The target is a DUF4919 domain-containing protein from Flavobacteriales, possibly a single domain of it, with this sequence: MDKSNSQEIIKITKQILSIDYTDMLAHKILRQTYKIIGDTENEAKYKTIQFGLLNSIVKKGDGKTCATAWPIIQIEEEYFILKMLDVKLQKQSIDNKGGLCDKMDVKTENGDQKTYYFETSRVFEGYKKLGIK

The starting design is a 93-residue minibinder: GYYYQILRRLFRFLFRFLNGLNPDKLYSFLEILILMKTYRFKLLKKLKKAKNKEEFLEALEEFFKKLAIFFPPEDQEKFLKKVAEFFREEFLQ

Computed backbone of the complex, before any changes:
């Protein structure tokens, strides 16, 4: 990342947060950008928020079955969490055997295949509150 | 409504596609993300007001066309092909 672009990236990324304060990717980008320009106070601030948001989801289950799935409020959160686990998504499907779940079949760096589950009922509750039929 | 399931699949498709883009183009990715965050809200408002299937599909098509313009040229064709597959799977079965 070019240092000359860092202030533009901060400005744009804060616009994302003004729309959606819970966006974990936006906090990660701010953390990384403030690290590049040597702003250790803001780097620490956004690191704390990024991992606080992540932990609020992953502490609620182990993601290994639909019954213990990680609860999300926005679809983009499933992809952020998979990226943080450093896995490559191979197949995505729906599995409702223990809730309203997205089933994610992934491959690790070692080539192992694993499956993670995300619980999506709160995403639908959000759409319902917006009046989507 | 069955539109909830379509929106679930829509956003899974979009974020899977974005997750596959080259992260070295961070500035372009951020602009696409802002557009998605902003335009997702406008899309949801239009879908709330849609009176029939035709208006619903028109709102979705408008959304995809506007989003595609902001992708790098090498990704625009890939995106539009995946959009066509999404419509076939969701509406033409």
């Amino acid at each position: 990342m070019d240092k000359s672009n860092s202030q533009e990236i901060i400005k744009i990324t804060k616009q994302i947060l003004s729309i959606d304060y819970t966006d974990m990717l936006a906090h990660k980008i701010l953390r990384q950008t403030y690290k590049i320009i040597g702003d250790t106070e803001n780097e620490a601030k956004y690191k704390t928020i990024q991992f606080g948001l992540l932990n609020s989801i992953v502490k609620k289950g182990d993601g290994k079955t639909c019954a213990t799935a990680w609860p999300i409020i926005q679809i983009e959160e499933e992809y952020f969490i998979l990226k943080m686990l450093d896995v490559k998504l191979q197949k995505q499907s729906i599995d409702n055997k223990g809730g309203l779940c997205d089933k994610m079949d992934v491959k690790t760096e070692n080539g192992d295949q694993k499956t993670y589950y995300f619980e999506t009922s709160r995403v639908f509750e959000g759409y319902k509150k917006l009046g989507i039929k | 409504g069955y539109y909830y399931q379509i929106l679930r699949r829509l956003f899974r498709f979009l974020f899977r596609f974005l997750n596959g883009l080259n992260p070295d183009k961070l500035y372009s990715f951020l602009e696409i993300l802002i557009l998605m965050k902003t335009y997702r809200f406008k899309l949801l408002k239009k879908l709330k007001k849609a009176k029939n299937k035709e208006e619903f599909l028109e709102a979705l098509e408008e959304f995809f066309k506007k989003l595609a313009i902001f992708f790098p040229p090498e990704d625009q064709e890939k995106f539009l092909k995946k959009v066509a597959e999404f419509f076939r799977e969701e509406f033409l079965q």

The binder engages through two helices. The first runs along the target's Ile75, Tyr79, Phe124 and Tyr127 and extends arginines toward strand residues Gln92 and Asp102. The second covers the target's Ile9, Ile12 and Ile16, while its Lys37 pairs with the target's Asp20, Asp23 and Glu76. All structures and binding outcomes here are computational estimates, and none has been measured.

The opening round mutates binder arginine 12 to tryptophan. The arginine lies against the target's Ile75 and Gln92 and forms a salt bridge with Asp102. This form is predicted to perform worse than the baseline, here the starting design, and is dropped. It yields no reliable placement, but a bulky, uncharged ring plausibly suits this partly acidic site poorly.

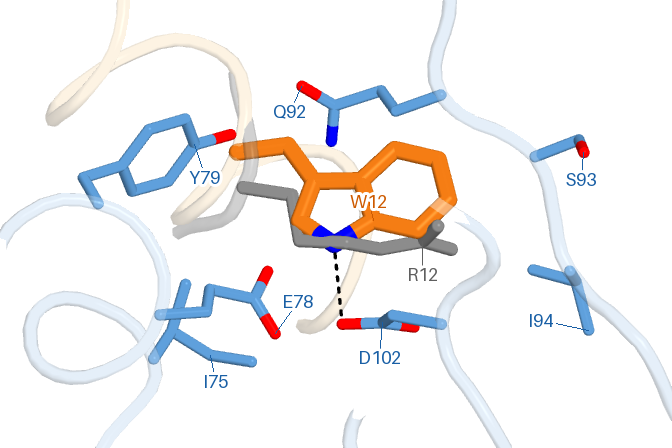
Arginine 12 to tryptophan near Ile75, Gln92 and Asp102, with the old side chain gray, the new one orange and target residues blue. Each close-up shows one of several predicted models, with close polar atoms joined by dashes; the description keeps to bonds found in a majority of the models.

Round two changes binder arginine 8 to tryptophan and asparagine 19 to histidine. Arg8 touches the target's Ile94 and Phe124 and pairs with Asp102, while Asn19 rests on the target's Tyr79. Together the mutations leave predicted affinity about unchanged, and the baseline stays. The pose is too uncertain to interpret either residue.

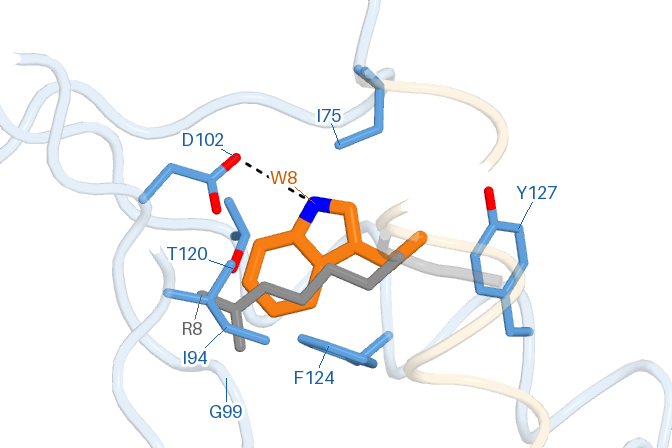
Arginine 8 to tryptophan among the target's Ile94, Asp102 and Phe124.

Next, binder phenylalanine 15, which lies against the target's Glu76 and Tyr79, goes to leucine. The binder is expected to grip worse, so the phenylalanine remains. No dependable pose emerges, though leucine may lack the broad aromatic face that suits a neighbouring tyrosine.

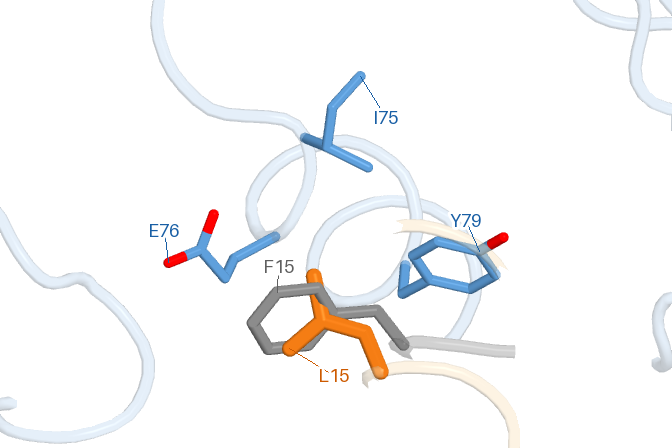
Phenylalanine 15 to leucine beside the target's Ile75, Glu76 and Tyr79.

Round four takes binder arginine 8, with its contacts to the target's Ile94, Phe124 and Asp102, to histidine. The variant is predicted to enhance affinity greatly and becomes the baseline. His8 trades the salt bridge for a hydrogen bond to Asp102, keeps Ile94 and Phe124, and adds the target's Ile75 and Thr120. A compact polar ring probably fits this largely hydrophobic pocket while still satisfying the aspartate, which the larger tryptophan may not manage.

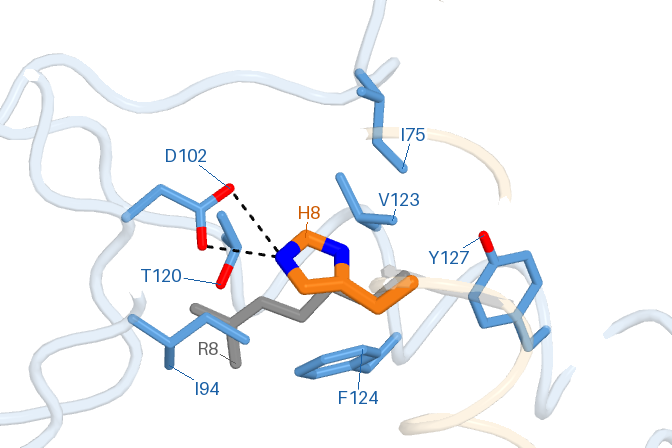
Arginine 8 to histidine among the target's Ile75, Ile94, Asp102, Thr120 and Phe124.

On the second helix, binder arginine 40 goes to lysine. The arginine hydrogen-bonds to the target's Gln74 and pairs with Glu76. Modelled binding is essentially unaffected, and the mutation is not kept. Lys40 holds Gln74 but loses the salt bridge, suggesting that this pairing contributes little.

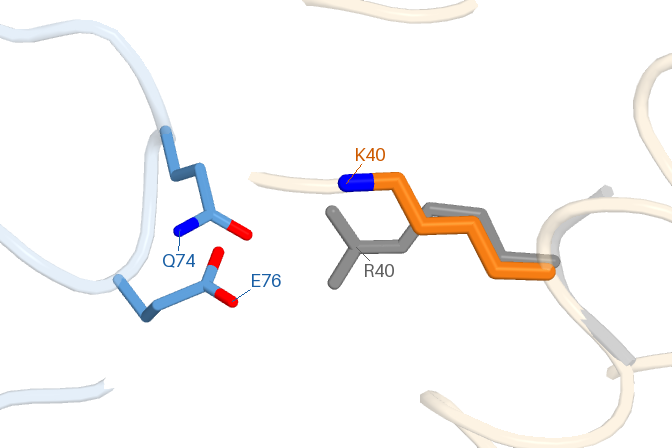
Arginine 40 to lysine near the target's Gln74 and Glu76.

Round six combines binder tyrosine 3 to phenylalanine with leucine 44 to phenylalanine. Tyr3 touches the target's Lys133, and Leu44 its Leu130 and Ile132. With both in place, predicted binding is about the same, and the baseline stands. The old contacts persist and Phe44 also reaches the target's Tyr127, so extra hydrophobic surface at this edge seems to buy little.

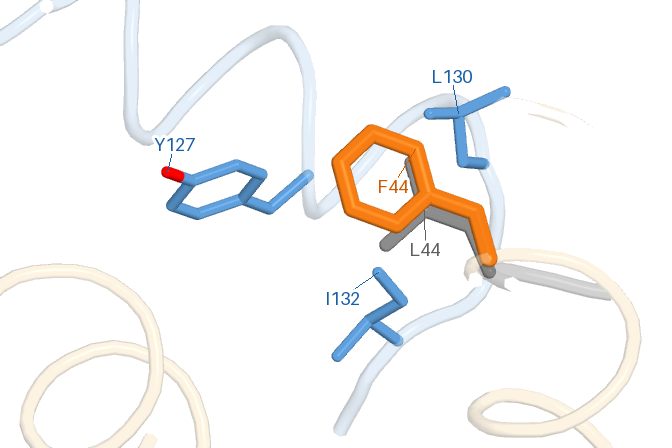
Leucine 44 to phenylalanine beside the target's Tyr127, Leu130 and Ile132.

Round seven changes binder leucine 7 to threonine and leucine 26 to arginine. Leu7 sits against the target's Tyr127 and Ile132, and Leu26 against its Ile9. This form is predicted to perform far worse than the baseline and is discarded. Thr7 loses Ile132, and Arg26 finds no lasting partner. Both put polar groups against hydrophobic surface, a likely cost that cannot be divided between them.

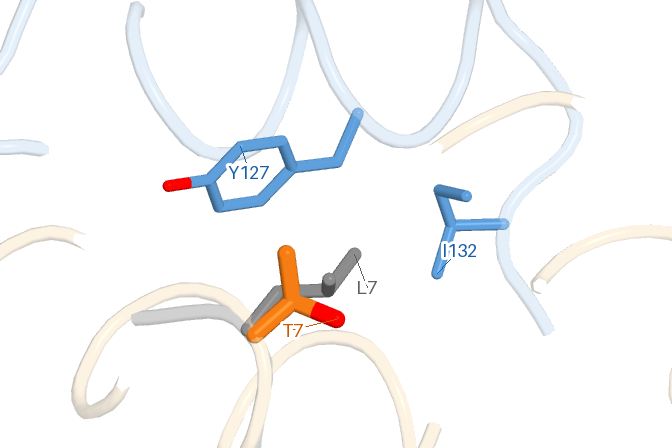
Leucine 7 to threonine next to the target's Tyr127 and Ile132.

Binder arginine 12 to asparagine then comes with phenylalanine 15 to tyrosine. In this baseline Arg12 pairs with the target's Glu78 and Asp102, and Phe15 still meets Glu76 and Tyr79. The pair does not appreciably alter computed affinity and is left behind. Asn12 hydrogen-bonds to the target's Tyr79 and Asp102, while Tyr15 keeps its ring contacts, adds Ile75 and hydrogen-bonds to Glu76. These gains may offset the lost salt bridges.

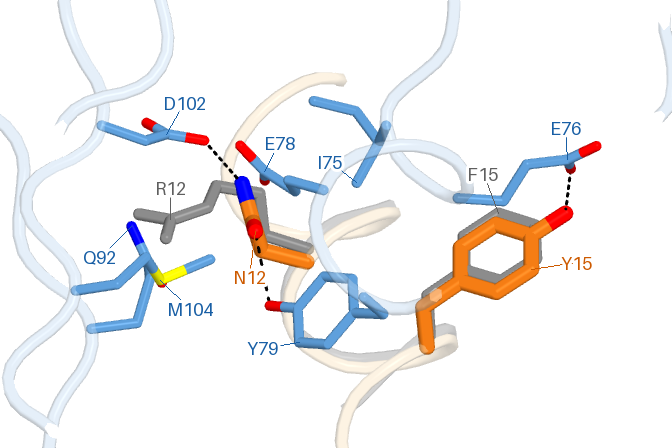
Arginine 12 to asparagine and phenylalanine 15 to tyrosine around the target's Glu76, Glu78, Tyr79 and Asp102.

Round nine turns binder tyrosine 27 to asparagine. The tyrosine covers the target's Asn5, Glu8, Ile9 and Ile12 and hydrogen-bonds to the Asn5 backbone. The binder is expected to grip about the same, and the baseline is retained. Asn27 only grazes Ile9, so the ring's many contacts appear dispensable.

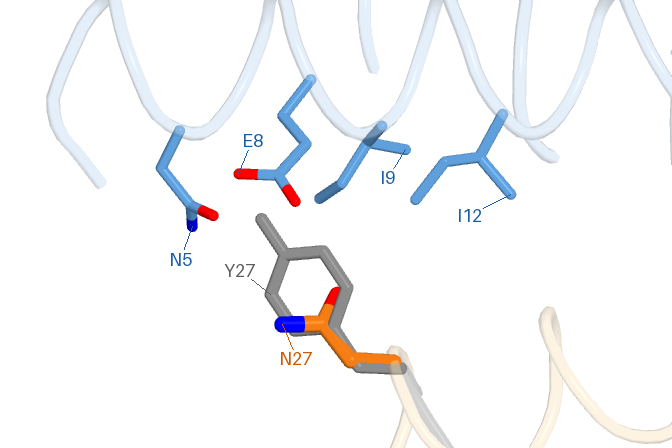
Tyrosine 27 to asparagine near the target's Asn5, Glu8, Ile9 and Ile12.

Round ten pairs binder phenylalanine 13 to methionine with glycine 20 to asparagine. Phe13 just brushes the target's Gln92, and Gly20 has no consistent contact. The variant is predicted to enhance affinity, and both mutations enter the baseline. Neither new residue engages the target any further, so their own contacts do not explain the gain. Elsewhere, binder Arg9 meets the target's Ile94, binder Phe11 meets its Tyr127, and binder Tyr4 hydrogen-bonds to its Lys128 backbone. The first helix may settle differently, but neither mutation can be singled out.

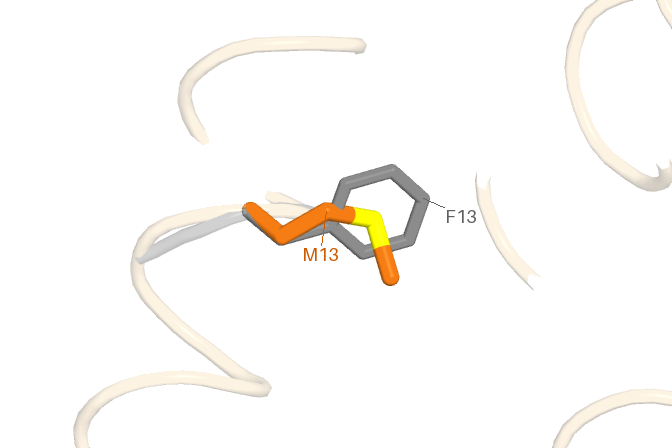
Phenylalanine 13 to methionine, with no target residue near enough to be drawn.

Next comes binder arginine 12 to lysine, replacing the residue that spans the target's Ile75, Glu78, Gln92 and Asp102. Predicted binding is largely unaffected, and arginine stays. Lys12 preserves the salt bridges to Glu78 and Asp102, which probably makes it an adequate substitute.

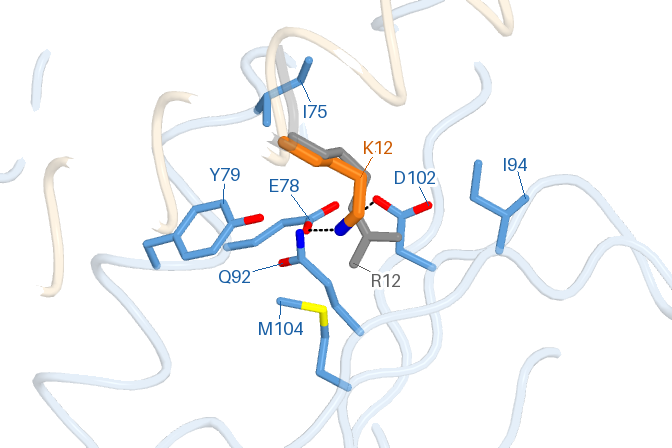
Arginine 12 to lysine near the target's Glu78, Gln92 and Asp102.

Round twelve mutates binder arginine 16 to valine. The arginine stretches across the target's Tyr79, Leu89 and Gln92 and hydrogen-bonds to the Gln90 backbone. With valine in place, modelled binding is weaker than the baseline's, and the mutation is rejected. Val16 only skims Tyr79 and Gln92. It is probably too short to reach along the strand, and its side chain cannot donate a hydrogen bond.

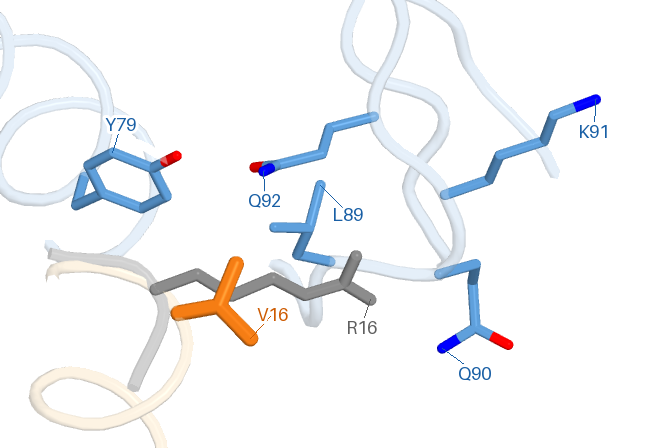
Arginine 16 to valine facing the target's Tyr79, Leu89, Gln90 and Gln92.

Round thirteen changes binder tyrosine 4 to arginine. The tyrosine contacts the target's Phe124, Tyr127, Lys128, Ile132 and Lys133, with hydrogen bonds to the Lys128 and Ile132 backbones. This form is predicted to perform better and becomes the baseline. Arg4 touches the same residues and keeps the Ile132 bond, while the Lys128 bond gives way to a backbone-to-backbone one with Lys133. A flexible chain may accommodate the target's tail better, though such similar contacts explain the gain only partly.

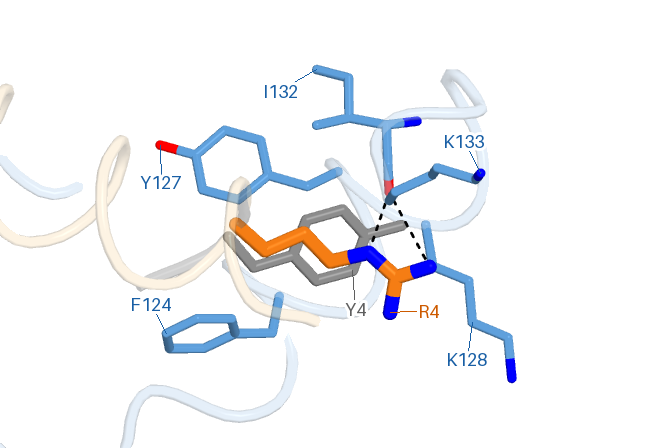
Tyrosine 4 to arginine among the target's Phe124, Tyr127, Lys128, Ile132 and Lys133.

Binder phenylalanine 11 to tyrosine is then combined with arginine 12 to lysine. Phe11 lies against the target's Ile75 and Tyr127, and Arg12 pairs with its Glu78 and Asp102. The mutations decrease computed affinity and are not adopted. Lys12 retains both salt bridges, whereas Tyr11 loses Ile75. Since the lysine alone was neutral on the previous baseline, the likelier cause is the added hydroxyl in a hydrophobic spot.

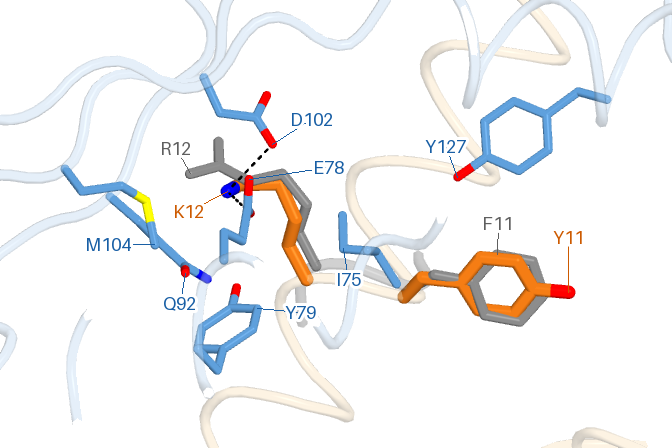
Phenylalanine 11 to tyrosine and arginine 12 to lysine near the target's Ile75, Glu78, Asp102 and Tyr127.

Round fifteen joins binder arginine 12 to lysine with asparagine 19 to tyrosine. Arg12 has the same acidic partners, and Asn19 touches only the target's Tyr79. The binder is expected to grip about the same, so the baseline holds. Lys12 again keeps the salt bridges, and Tyr19 spreads to the target's Leu25, Phe80 and Lys83 without evident benefit.

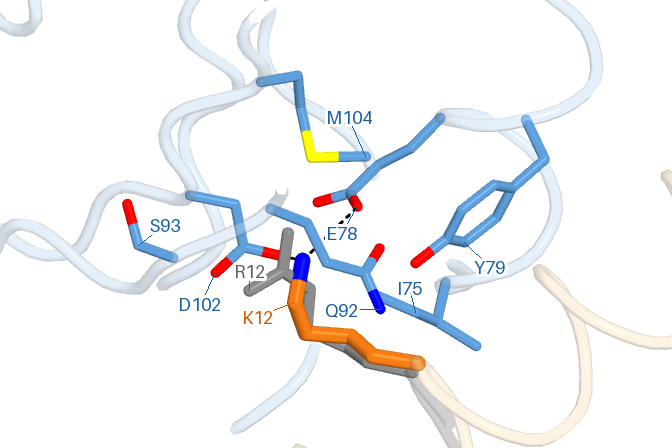
Arginine 12 to lysine beside the target's Ile75, Glu78, Gln92 and Asp102.

Round sixteen takes binder phenylalanine 15 to asparagine and arginine 16 to glycine. Phe15 now covers the target's Ile75, Glu76 and Tyr79, and Arg16 runs from the target's Tyr79 to its Leu89, Gln90 and Gln92. The variant is predicted to reduce affinity and is set aside. Asn15 loses Ile75, and Gly16 makes only glancing contact. Both positions also fared worse with smaller residues individually, so lost coverage is a likely cause, and glycine may loosen the helix too.

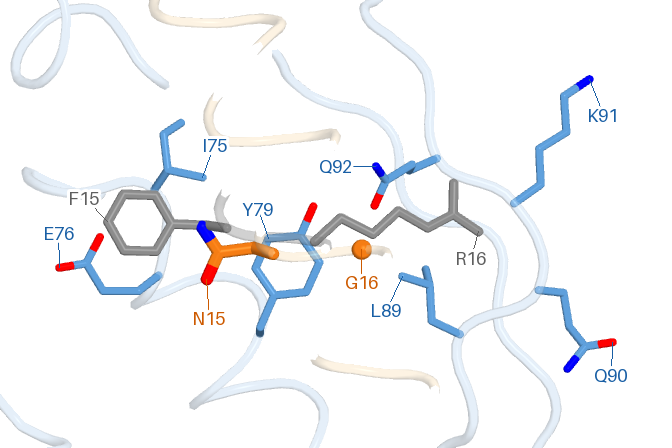
Phenylalanine 15 to asparagine and arginine 16 to glycine opposite the target's Ile75, Tyr79, Leu89 and Gln92.

Binder glutamine 5, which touches the target's Phe124, next goes to methionine. Modelled binding is effectively unaffected, and glutamine remains. Met5 makes the same contact, suggesting that polarity matters little here.

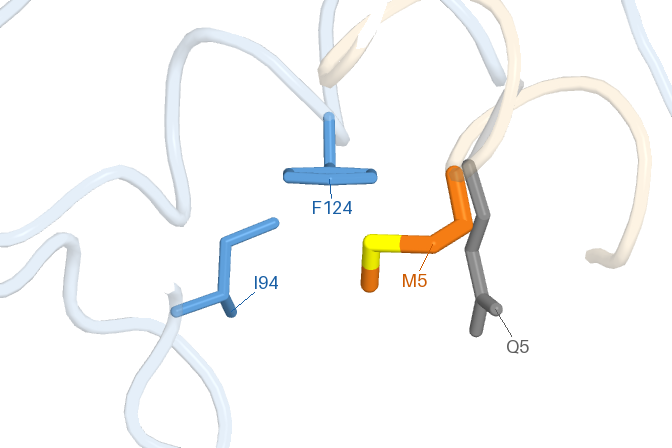
Glutamine 5 to methionine near the target's Ile94 and Phe124.

Round eighteen changes binder tyrosine 3 to histidine and leucine 30 to valine. Tyr3 contacts the target's Lys133, partly through its backbone, and Leu30 sits on the target's Ile9, Ile12 and Ile16. With both in place, predicted binding is weaker, and the baseline is kept. His3 preserves its contacts, while Val30 leaves those isoleucines and touches only the target's Ile29. The shorter valine is the likelier cause, although it is not tested alone.

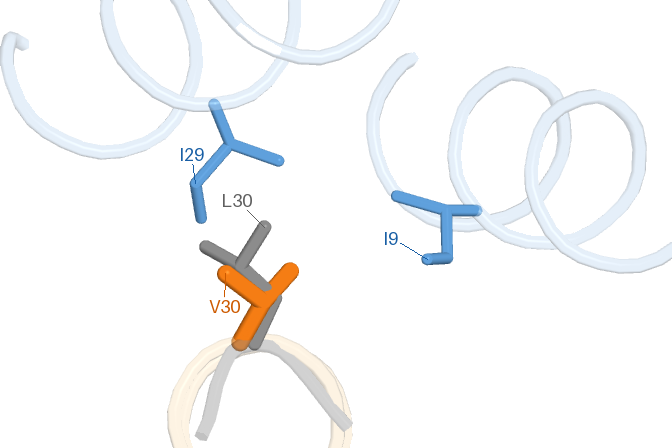
Leucine 30 to valine near the target's Ile9 and Ile29, with the old binder laid onto the new pose.

The best design overall is the baseline from round thirteen. It carries tyrosine 4 to arginine, arginine 8 to histidine, phenylalanine 13 to methionine and glycine 20 to asparagine. It is predicted to bind far better than the start, with a confidently modelled interface.

Its sequence is: GYYRQILHRLFRMLFRFLNNLNPDKLYSFLEILILMKTYRFKLLKKLKKAKNKEEFLEALEEFFKKLAIFFPPEDQEKFLKKVAEFFREEFLQ

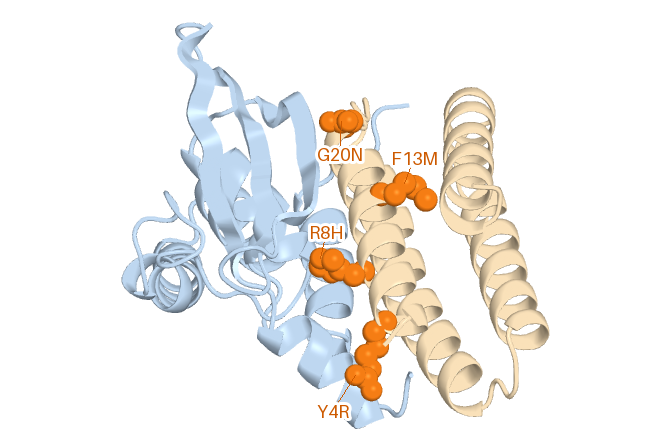
The final complex, with the target pale blue, the binder pale orange and side chains that differ from the start as orange spheres.

Against this target, the predictions favor a first helix with histidine at position 8, compact enough for the pocket formed by the target's Ile75, Ile94 and Phe124 and able to hydrogen-bond to Asp102. They favor arginine at binder position 4 along the target's tail, an aromatic ring at 15 against the target's Tyr79, and a long hydrogen-bond donor at 16 to reach the strand. Binder position 12 accepts arginine or lysine opposite the target's Glu78 and Asp102, and asparagine when accompanied by Tyr15. Binder Met13 and Asn20 are favored as a pair, for unclear reasons.

On evidence from paired mutations, the predictions also favor keeping binder Leu7 and Phe11 against the target's Tyr127, and binder Leu26 and Leu30 on its isoleucine-rich patch. Binder Lys37 stays paired with the target's acidic cluster but is untested, while binder positions 3, 5, 19, 27, 40 and 44 tolerate some substitution. The changes to avoid are tryptophan at 12, smaller side chains at 15, 16 and probably 30, and polar groups on the hydrophobic contacts at 7, 11 and 26.